Side-chain replacements in an antibody Fv directed at a Bacilli transcriptional regulator

A helix-borne tryptophan, met by two heavy-chain loops of the starting antibody Fv, marked the site on the target, a transcriptional regulator from Bacilli (possibly a single domain of it). All structures and binding effects described here came from computation rather than measurement.

Target sequence: MILYKLGSIRTNNFNDPEIMKKIGSMWENVFNKYDIENANMYAVYEEYESDYKGDYTLSLYTTKEYDADTIEVSLNDMTLYRCENREEIPKVWAKIWEDEEQNIIERKYDRDFEQYNSDNTINILISTK

Starting Fv: VH: EVQLVESGGGLVQPGGSLRLSCAASGFRLRISGIHWVRQAPGKGLEWVAYIDTLDDDTDYADSVKGRFTISADTSKNTAYLQMNSLRAEDTAVYYCSRSFYFGELSLTLNYWGQGTLVTVSS VL: DIQMTQSPSSLSASVGDRVTITCRASQAINYFLAWYQQKPGKAPKLLIYAAKVLQSGVPSRFSGSGSGTDFTLTISSLQPEDFATYYCQSYYGGITFGQGTKVEIK

The two are predicted to dock like this:
């Protein structure tokens, strides 16, 4: 599938005091520049420095066609972690990190996805070896 | 720059109803999680309700389920808390607060309003 | 639901003191813990998220540590503006606050 990049930030989960401001500003810029009402949206974790403790790029992508940078991806071989609602996102990420630490999964650290479904569920798709 | 302003608090009798408003400015309500958090006089913070303004998904504390309804009007950049069947223990300052949707930080409360007082008394 | 227990409920300290507040979760919450400061008559202010990451504009005398179930907020050298009530908050699968720790001038 082809995804169109609407915006991105460079950050770190554990040492960037500006992460919340960066995320907020990215979303405001995307809403101001693009008509994303009813668009299929993806949050994409990419350009990892190392593992989940390192720096990464967080990007917003859509399947809706825009004059924007694109990636072509296949989600078929990814390991799925489902969130029943947005409140579960933190604990599902905790589960992913725990599974990695326990060698239940082996992550590639190329691209990982949060897919926001119309039924309010979220799929966290982890690229695994 | 980012502001949340609560209004609609006041004195109400037990069993009565009240509607609180949370007007947002400096950001789009549509891209935020909105929470109501209350603080009874001399007490700690208690989470009350949450709305995902993108999908209108909601959740409530057990103490208010069936009595309170959170909603949002993204065209007015305003969230609401409809409070019905009010009880004395609902007496508190009610804050609205913002969170983000994405990643592990989706439930941190990074912006708060100044609060509105609700007093439930005979 | 996750329960958050803070200790102590209150403490008295002098300007320049090192202050330590603890927070215990009823189950493991990884790093998904925030700390808030609340001054009388004011809304809470986010200080720390992810157990140890300082929010922008928060003085470096504040620090957080811990993971899993046991967390600590430390103020390395207490200043007059730090007399307030401090709350921990779990954001693991929902929002739960600790009962608060009041820091008073000695």

Binder residues are labelled HC (heavy chain) or LC (light chain), and unlabelled residues, such as that tryptophan, W27, belong to the target. Numbering is sequential along each chain. Each variant was made from, and compared with, the incumbent, the best design up to that point.

(1) The binder bearing HC F100E and HC L107D was predicted to underperform the incumbent. In CDR-H3, the HC F100 ring had covered M20, I23 and G24, whereas glutamate reached only M20. HC L107 had rested against E87, where aspartate now brought like charges together. Lost hydrophobic contact and repulsion may both have contributed.

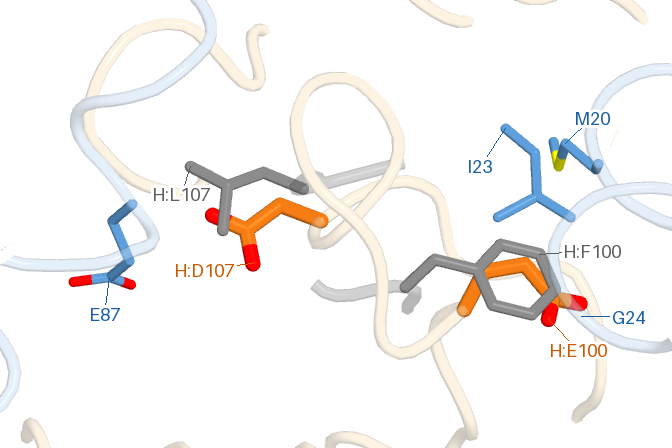
HC F100E and HC L107D near M20, I23, G24 and E87, with old side chains gray, new ones orange and target residues blue. In every panel, a dashed line is a polar contact in that particular model; the text goes by what most predictions agree on, which may be fewer bonds.

(2) HC F100R with LC Y49W appeared highly detrimental to predicted binding. Both original rings had contacted M20, and the framework tyrosine had also touched I19 and hydrogen-bonded to the D16 backbone. The variant could not be placed reliably, but a charge and a bulkier ring plausibly suited this nonpolar patch poorly.

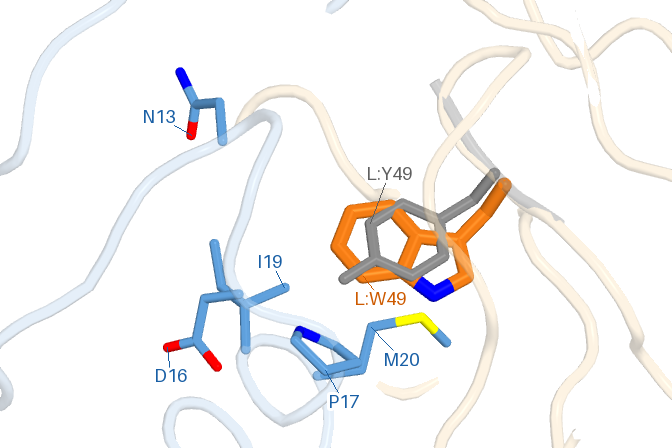
LC Y49W near D16, I19 and M20.

(3) Carrying HC I31W, HC L105F, HC T108F and LC V53N, the binder was predicted to bind worse than the incumbent. HC W31 in CDR-H1 traded E28 for I36. In CDR-H3, HC F105 added M20 and I23, while HC F108 stayed on M20. LC N53 left N15 and hydrogen-bonded to the N13 backbone. The salt bridge from HC R28 to E28 and the contact of HC E104 with N13 disappeared, suggesting that added bulk disturbed neighbouring residues.

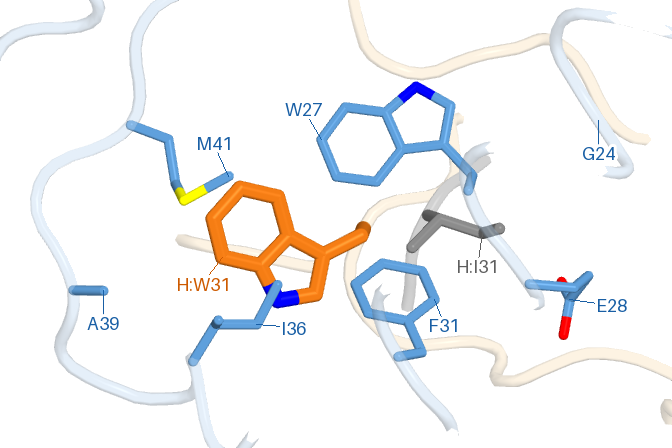
HC I31W among W27, E28, F31 and I36.

(4) The binder bearing HC F27L, HC Y50S, HC F100Y and HC Y101S fell far below the incumbent in computed binding. No dependable complex emerged. The serines removed rings that had lain against E87 and R86, a possible cause that could not be separated from the other replacements.

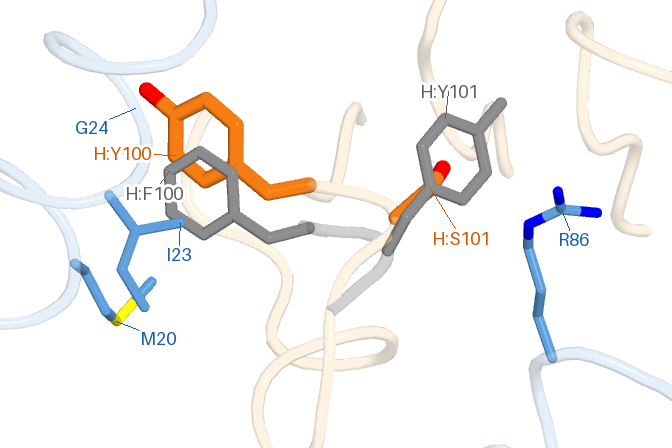
HC F100Y and HC Y101S with M20, I23, G24 and R86.

(5) HC F100A, HC G103K, LC S56V and LC G94S together appeared very damaging to modelled binding. Previously, the HC G103 backbone had hydrogen-bonded to E114, and LC S56 to P17 and E18. The new contacts were uncertain, though losing the HC F100 ring or fitting lysine into a glycine's space could have been costly.

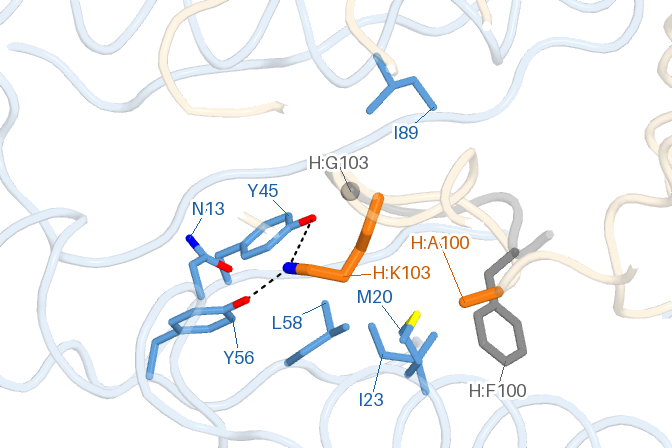
HC G103K and HC F100A near M20, I23, Y45 and L58.

(6) Carrying LC F32D, the binder was predicted to bind better, and it became the incumbent. The CDR-L1 phenylalanine had touched P90, A94 and W97. Aspartate kept only P90, and HC E104 lost its hydrogen bond and packing with N13. These losses did not explain the gain.

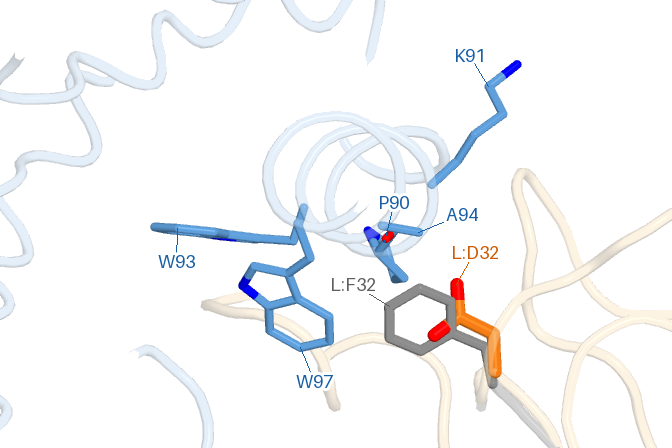
LC F32D beside P90, A94 and W97.

(7) The binder bearing HC L54F and HC F102L was predicted to outperform the incumbent, and both replacements were kept. HC L102 retained W27 and Y116 and added L60, so a branched aliphatic side chain may have fitted this hydrophobic pocket better than a ring. In CDR-H2, HC L54 had only grazed R86 and phenylalanine made no lasting contact, although its contribution could not be excluded.

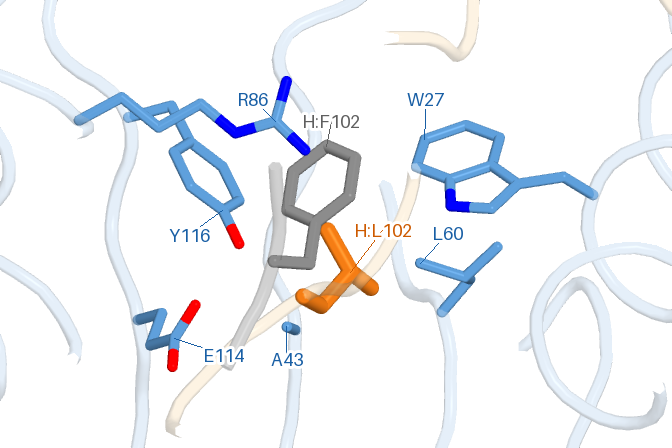
HC F102L among W27, L60 and Y116.

(8) HC I31R, HC D59N, HC L105Y and LC N30D appeared strongly detrimental to computed binding. The variant's position on the target was unresolved. Asparagine would have removed a like charge near E87, but any benefit was perhaps outweighed by more polar groups where HC I31 had met W27 and F31, and HC L105 had met I19.

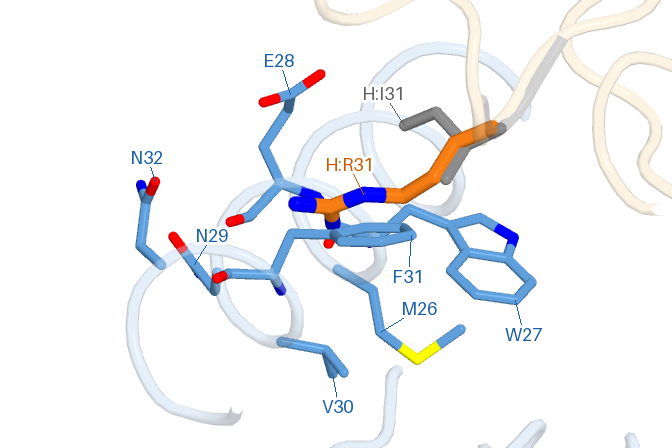
HC I31R near W27, E28 and F31, with the variant laid onto the earlier design's pose.

(9) Carrying LC D32E, the binder was expected to bind far worse than the incumbent. Glutamate preserved both the charge and the P90 contact, which pointed to its extra length as the cause. The effect may have passed through CDR-H3, where HC E104 exchanged P90 for W93 and the HC G103 backbone gained a hydrogen bond to Y45.

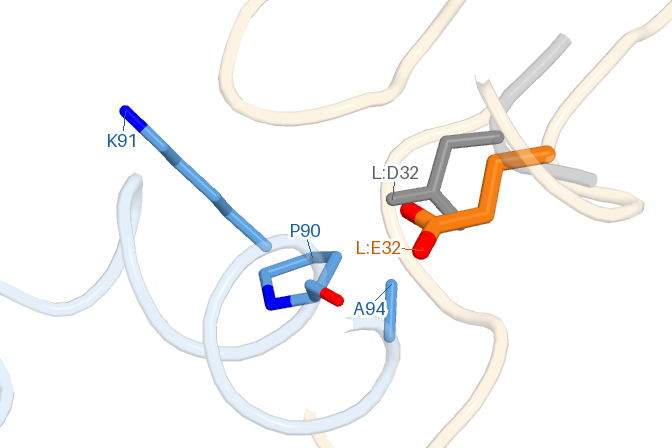
LC D32E beside P90, K91 and A94.

(10) The binder bearing LC V53K and LC Y92W underperformed the incumbent by a wide margin in the prediction. LC V53 in CDR-L2 had leaned on F14, and LC Y92 in CDR-L3 on K91 and A94. Either larger side chain might have disrupted this packing, but no trustworthy arrangement was obtained to show how.

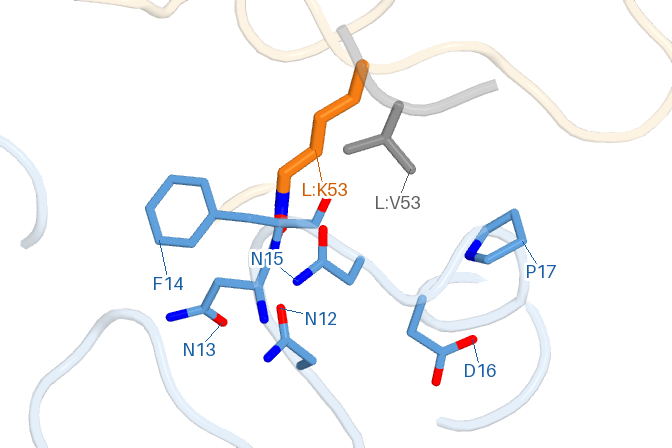
LC V53K near N13, F14 and N15.

(11) HC G33S appeared inconsequential for predicted binding and was not retained. Neither glycine nor serine at this CDR-H1 position engaged the target steadily. HC D55 lost its contact with N120, apparently at little cost.

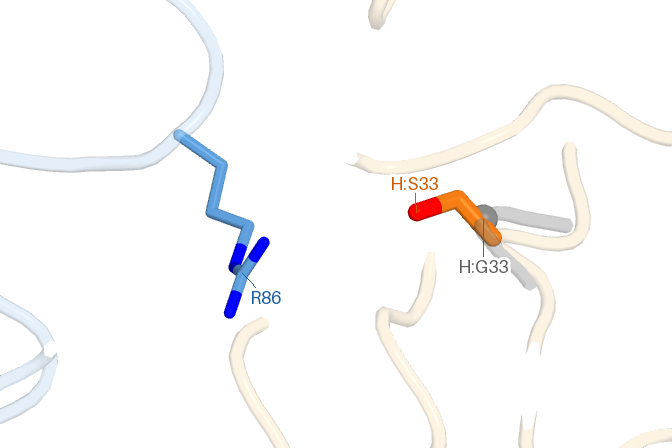
HC G33S shown with R86.

(12) Carrying HC G103L, the binder was modelled to bind far worse than the incumbent. Leucine reached I23, Y45 and L58, but the backbone hydrogen bond to E114 was lost. Glycine probably allowed a close approach or loop shape that extra hydrophobic contact could not replace.

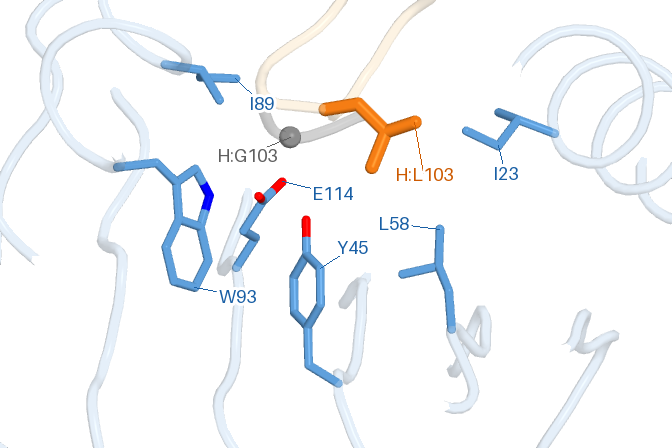
HC G103L among I23, Y45, L58 and E114.

(13) The binder bearing HC E104P and LC Y91K outperformed the incumbent in computed binding and succeeded it. HC E104 had touched P90 and W97, whereas proline lay against Y45, W93 and W97. Removing a charge among aromatic rings, or stiffening CDR-H3, may have helped, although proline was not tested alone. LC K91 kept the tyrosine's P90 contact. Elsewhere, HC L102 gained L58 and HC S106 gained P90, while LC L46 left M20.

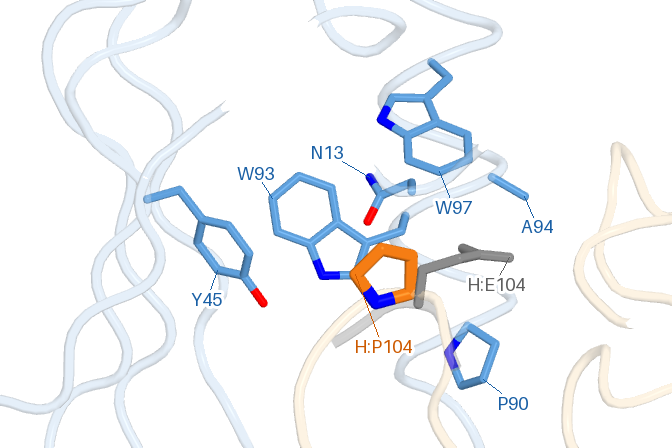
HC E104P with Y45, P90, W93 and W97.

(14) HC I31L with LC G93P appeared highly detrimental to predicted binding. Leucine met W27, E28 and F31 just as isoleucine had. LC G93 had brushed E87, E88 and K91, but proline held no contact, and the adjacent LC Y92 lost A94. Proline may have distorted CDR-L3, though the altered branching of leucine could also have mattered.

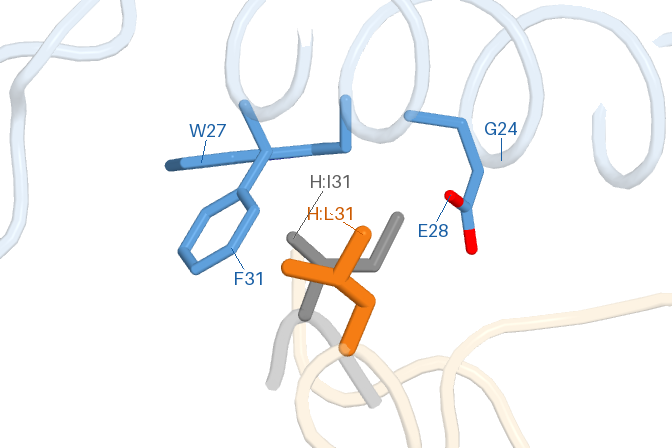
HC I31L against W27, E28 and F31.

(15) Carrying HC R28N, LC Y49L, LC V53T and LC K91R, the binder was predicted to bind better, and all four replacements were carried forward. Threonine kept valine's F14 contact, added N15 and hydrogen-bonded to the N13 and F14 backbone, plausibly because it offered a hydroxyl in a similar shape. LC L49 still covered I19 and M20, LC R91 stayed on P90, and HC F100 gained W27. The set advanced despite losing the E28 salt bridge and hydrogen bonds to N32 and D16.

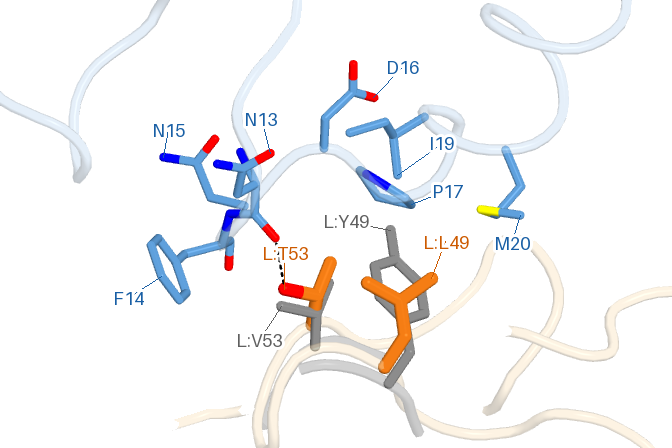
LC V53T and LC Y49L along N13, F14, N15, I19 and M20.

(16) The binder bearing HC L105F and HC S106V was predicted to fall far short of the incumbent. Phenylalanine added N13 to the I19 contact, and valine remained on I89 and P90. Although HC Y101 gained W27 and hydrogen bonding to R86, HC F100 lost W27, HC L102 lost L58, and HC G103 lost its bond to Y45. The larger side chains seemed to have shifted CDR-H3 within its pocket.

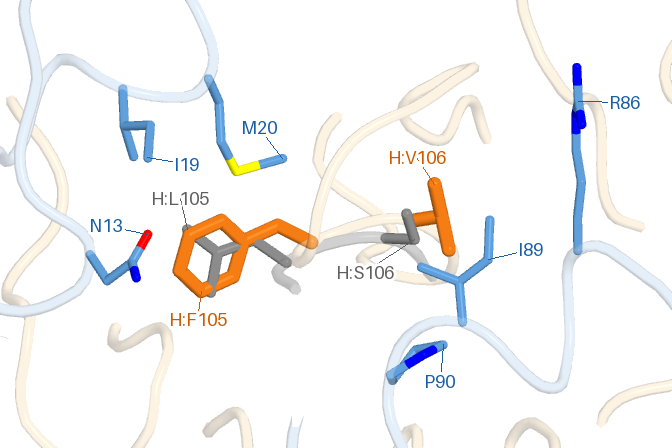
HC L105F and HC S106V near N13, I19, I89 and P90.

(17) HC N28F, HC I31N, LC Q55Y and LC G93H together appeared very harmful to modelled binding. HC F28 moved from F31 to E28 and N32, and HC N31 set a polar amide against W27 and F31. LC Y55 settled on M20, while LC H93 merely skimmed K91. HC F100 lost W27, and HC L107 and LC D32 both lost P90, suggesting that packing had loosened across the site.

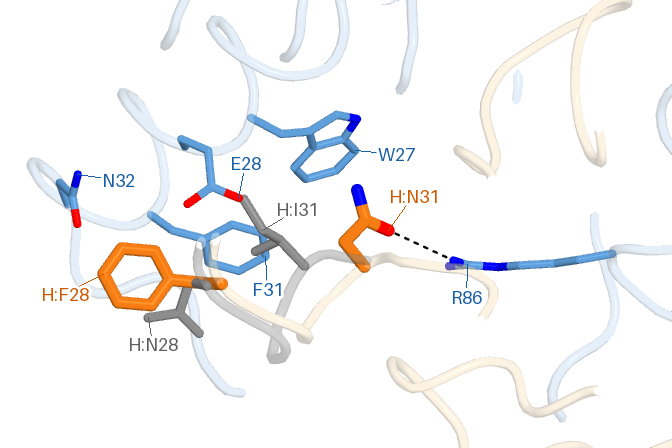
HC I31N and HC N28F with W27, E28, F31 and N32.

The best design overall was variant 15, predicted to bind far better than the starting Fv. It differed from the start by HC R28N, HC L54F, HC F102L, HC E104P, LC F32D, LC Y49L, LC V53T and LC Y91R.

Final Fv: VH: EVQLVESGGGLVQPGGSLRLSCAASGFNLRISGIHWVRQAPGKGLEWVAYIDTFDDDTDYADSVKGRFTISADTSKNTAYLQMNSLRAEDTAVYYCSRSFYLGPLSLTLNYWGQGTLVTVSS VL: DIQMTQSPSSLSASVGDRVTITCRASQAINYDLAWYQQKPGKAPKLLILAAKTLQSGVPSRFSGSGSGTDFTLTISSLQPEDFATYYCQSRYGGITFGQGTKVEIK

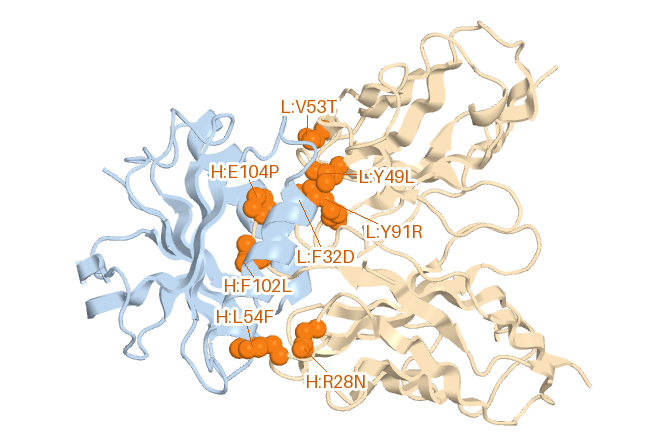
The final complex, with the target pale blue, the binder pale orange and side chains that differ from the start as orange spheres.

The predictions favored a largely nonpolar CDR-H3 with a compact tip. HC F100 spread its ring over M20, I23, G24 and W27, HC L102 fitted between W27, A43 and L58, HC G103 bonded through its backbone to Y45 and E114, and HC P104 met Y45, W93 and W97. Alongside, HC I31 covered W27 and F31, while HC D52 and HC D55 paired with R86 and HC R30 with E37, salt bridges that were never tested by replacement. On the light chain, the favored design had a short acid, LC D32, and a long basic residue, LC R91, at P90, an aliphatic LC L49 on I19 and M20, and a small hydroxyl residue, LC T53, at the N13–F14 backbone.

The clearest changes to avoid, each tested alone, were leucine in place of HC G103 and glutamate in place of LC D32. Every variant that replaced HC F100 or HC I31, or made HC L105 aromatic, also lost predicted binding, though always in combination with other replacements. Overall, the predictions favored side chains that preserved the seating of CDR-H3 over larger ones that simply touched more of the target.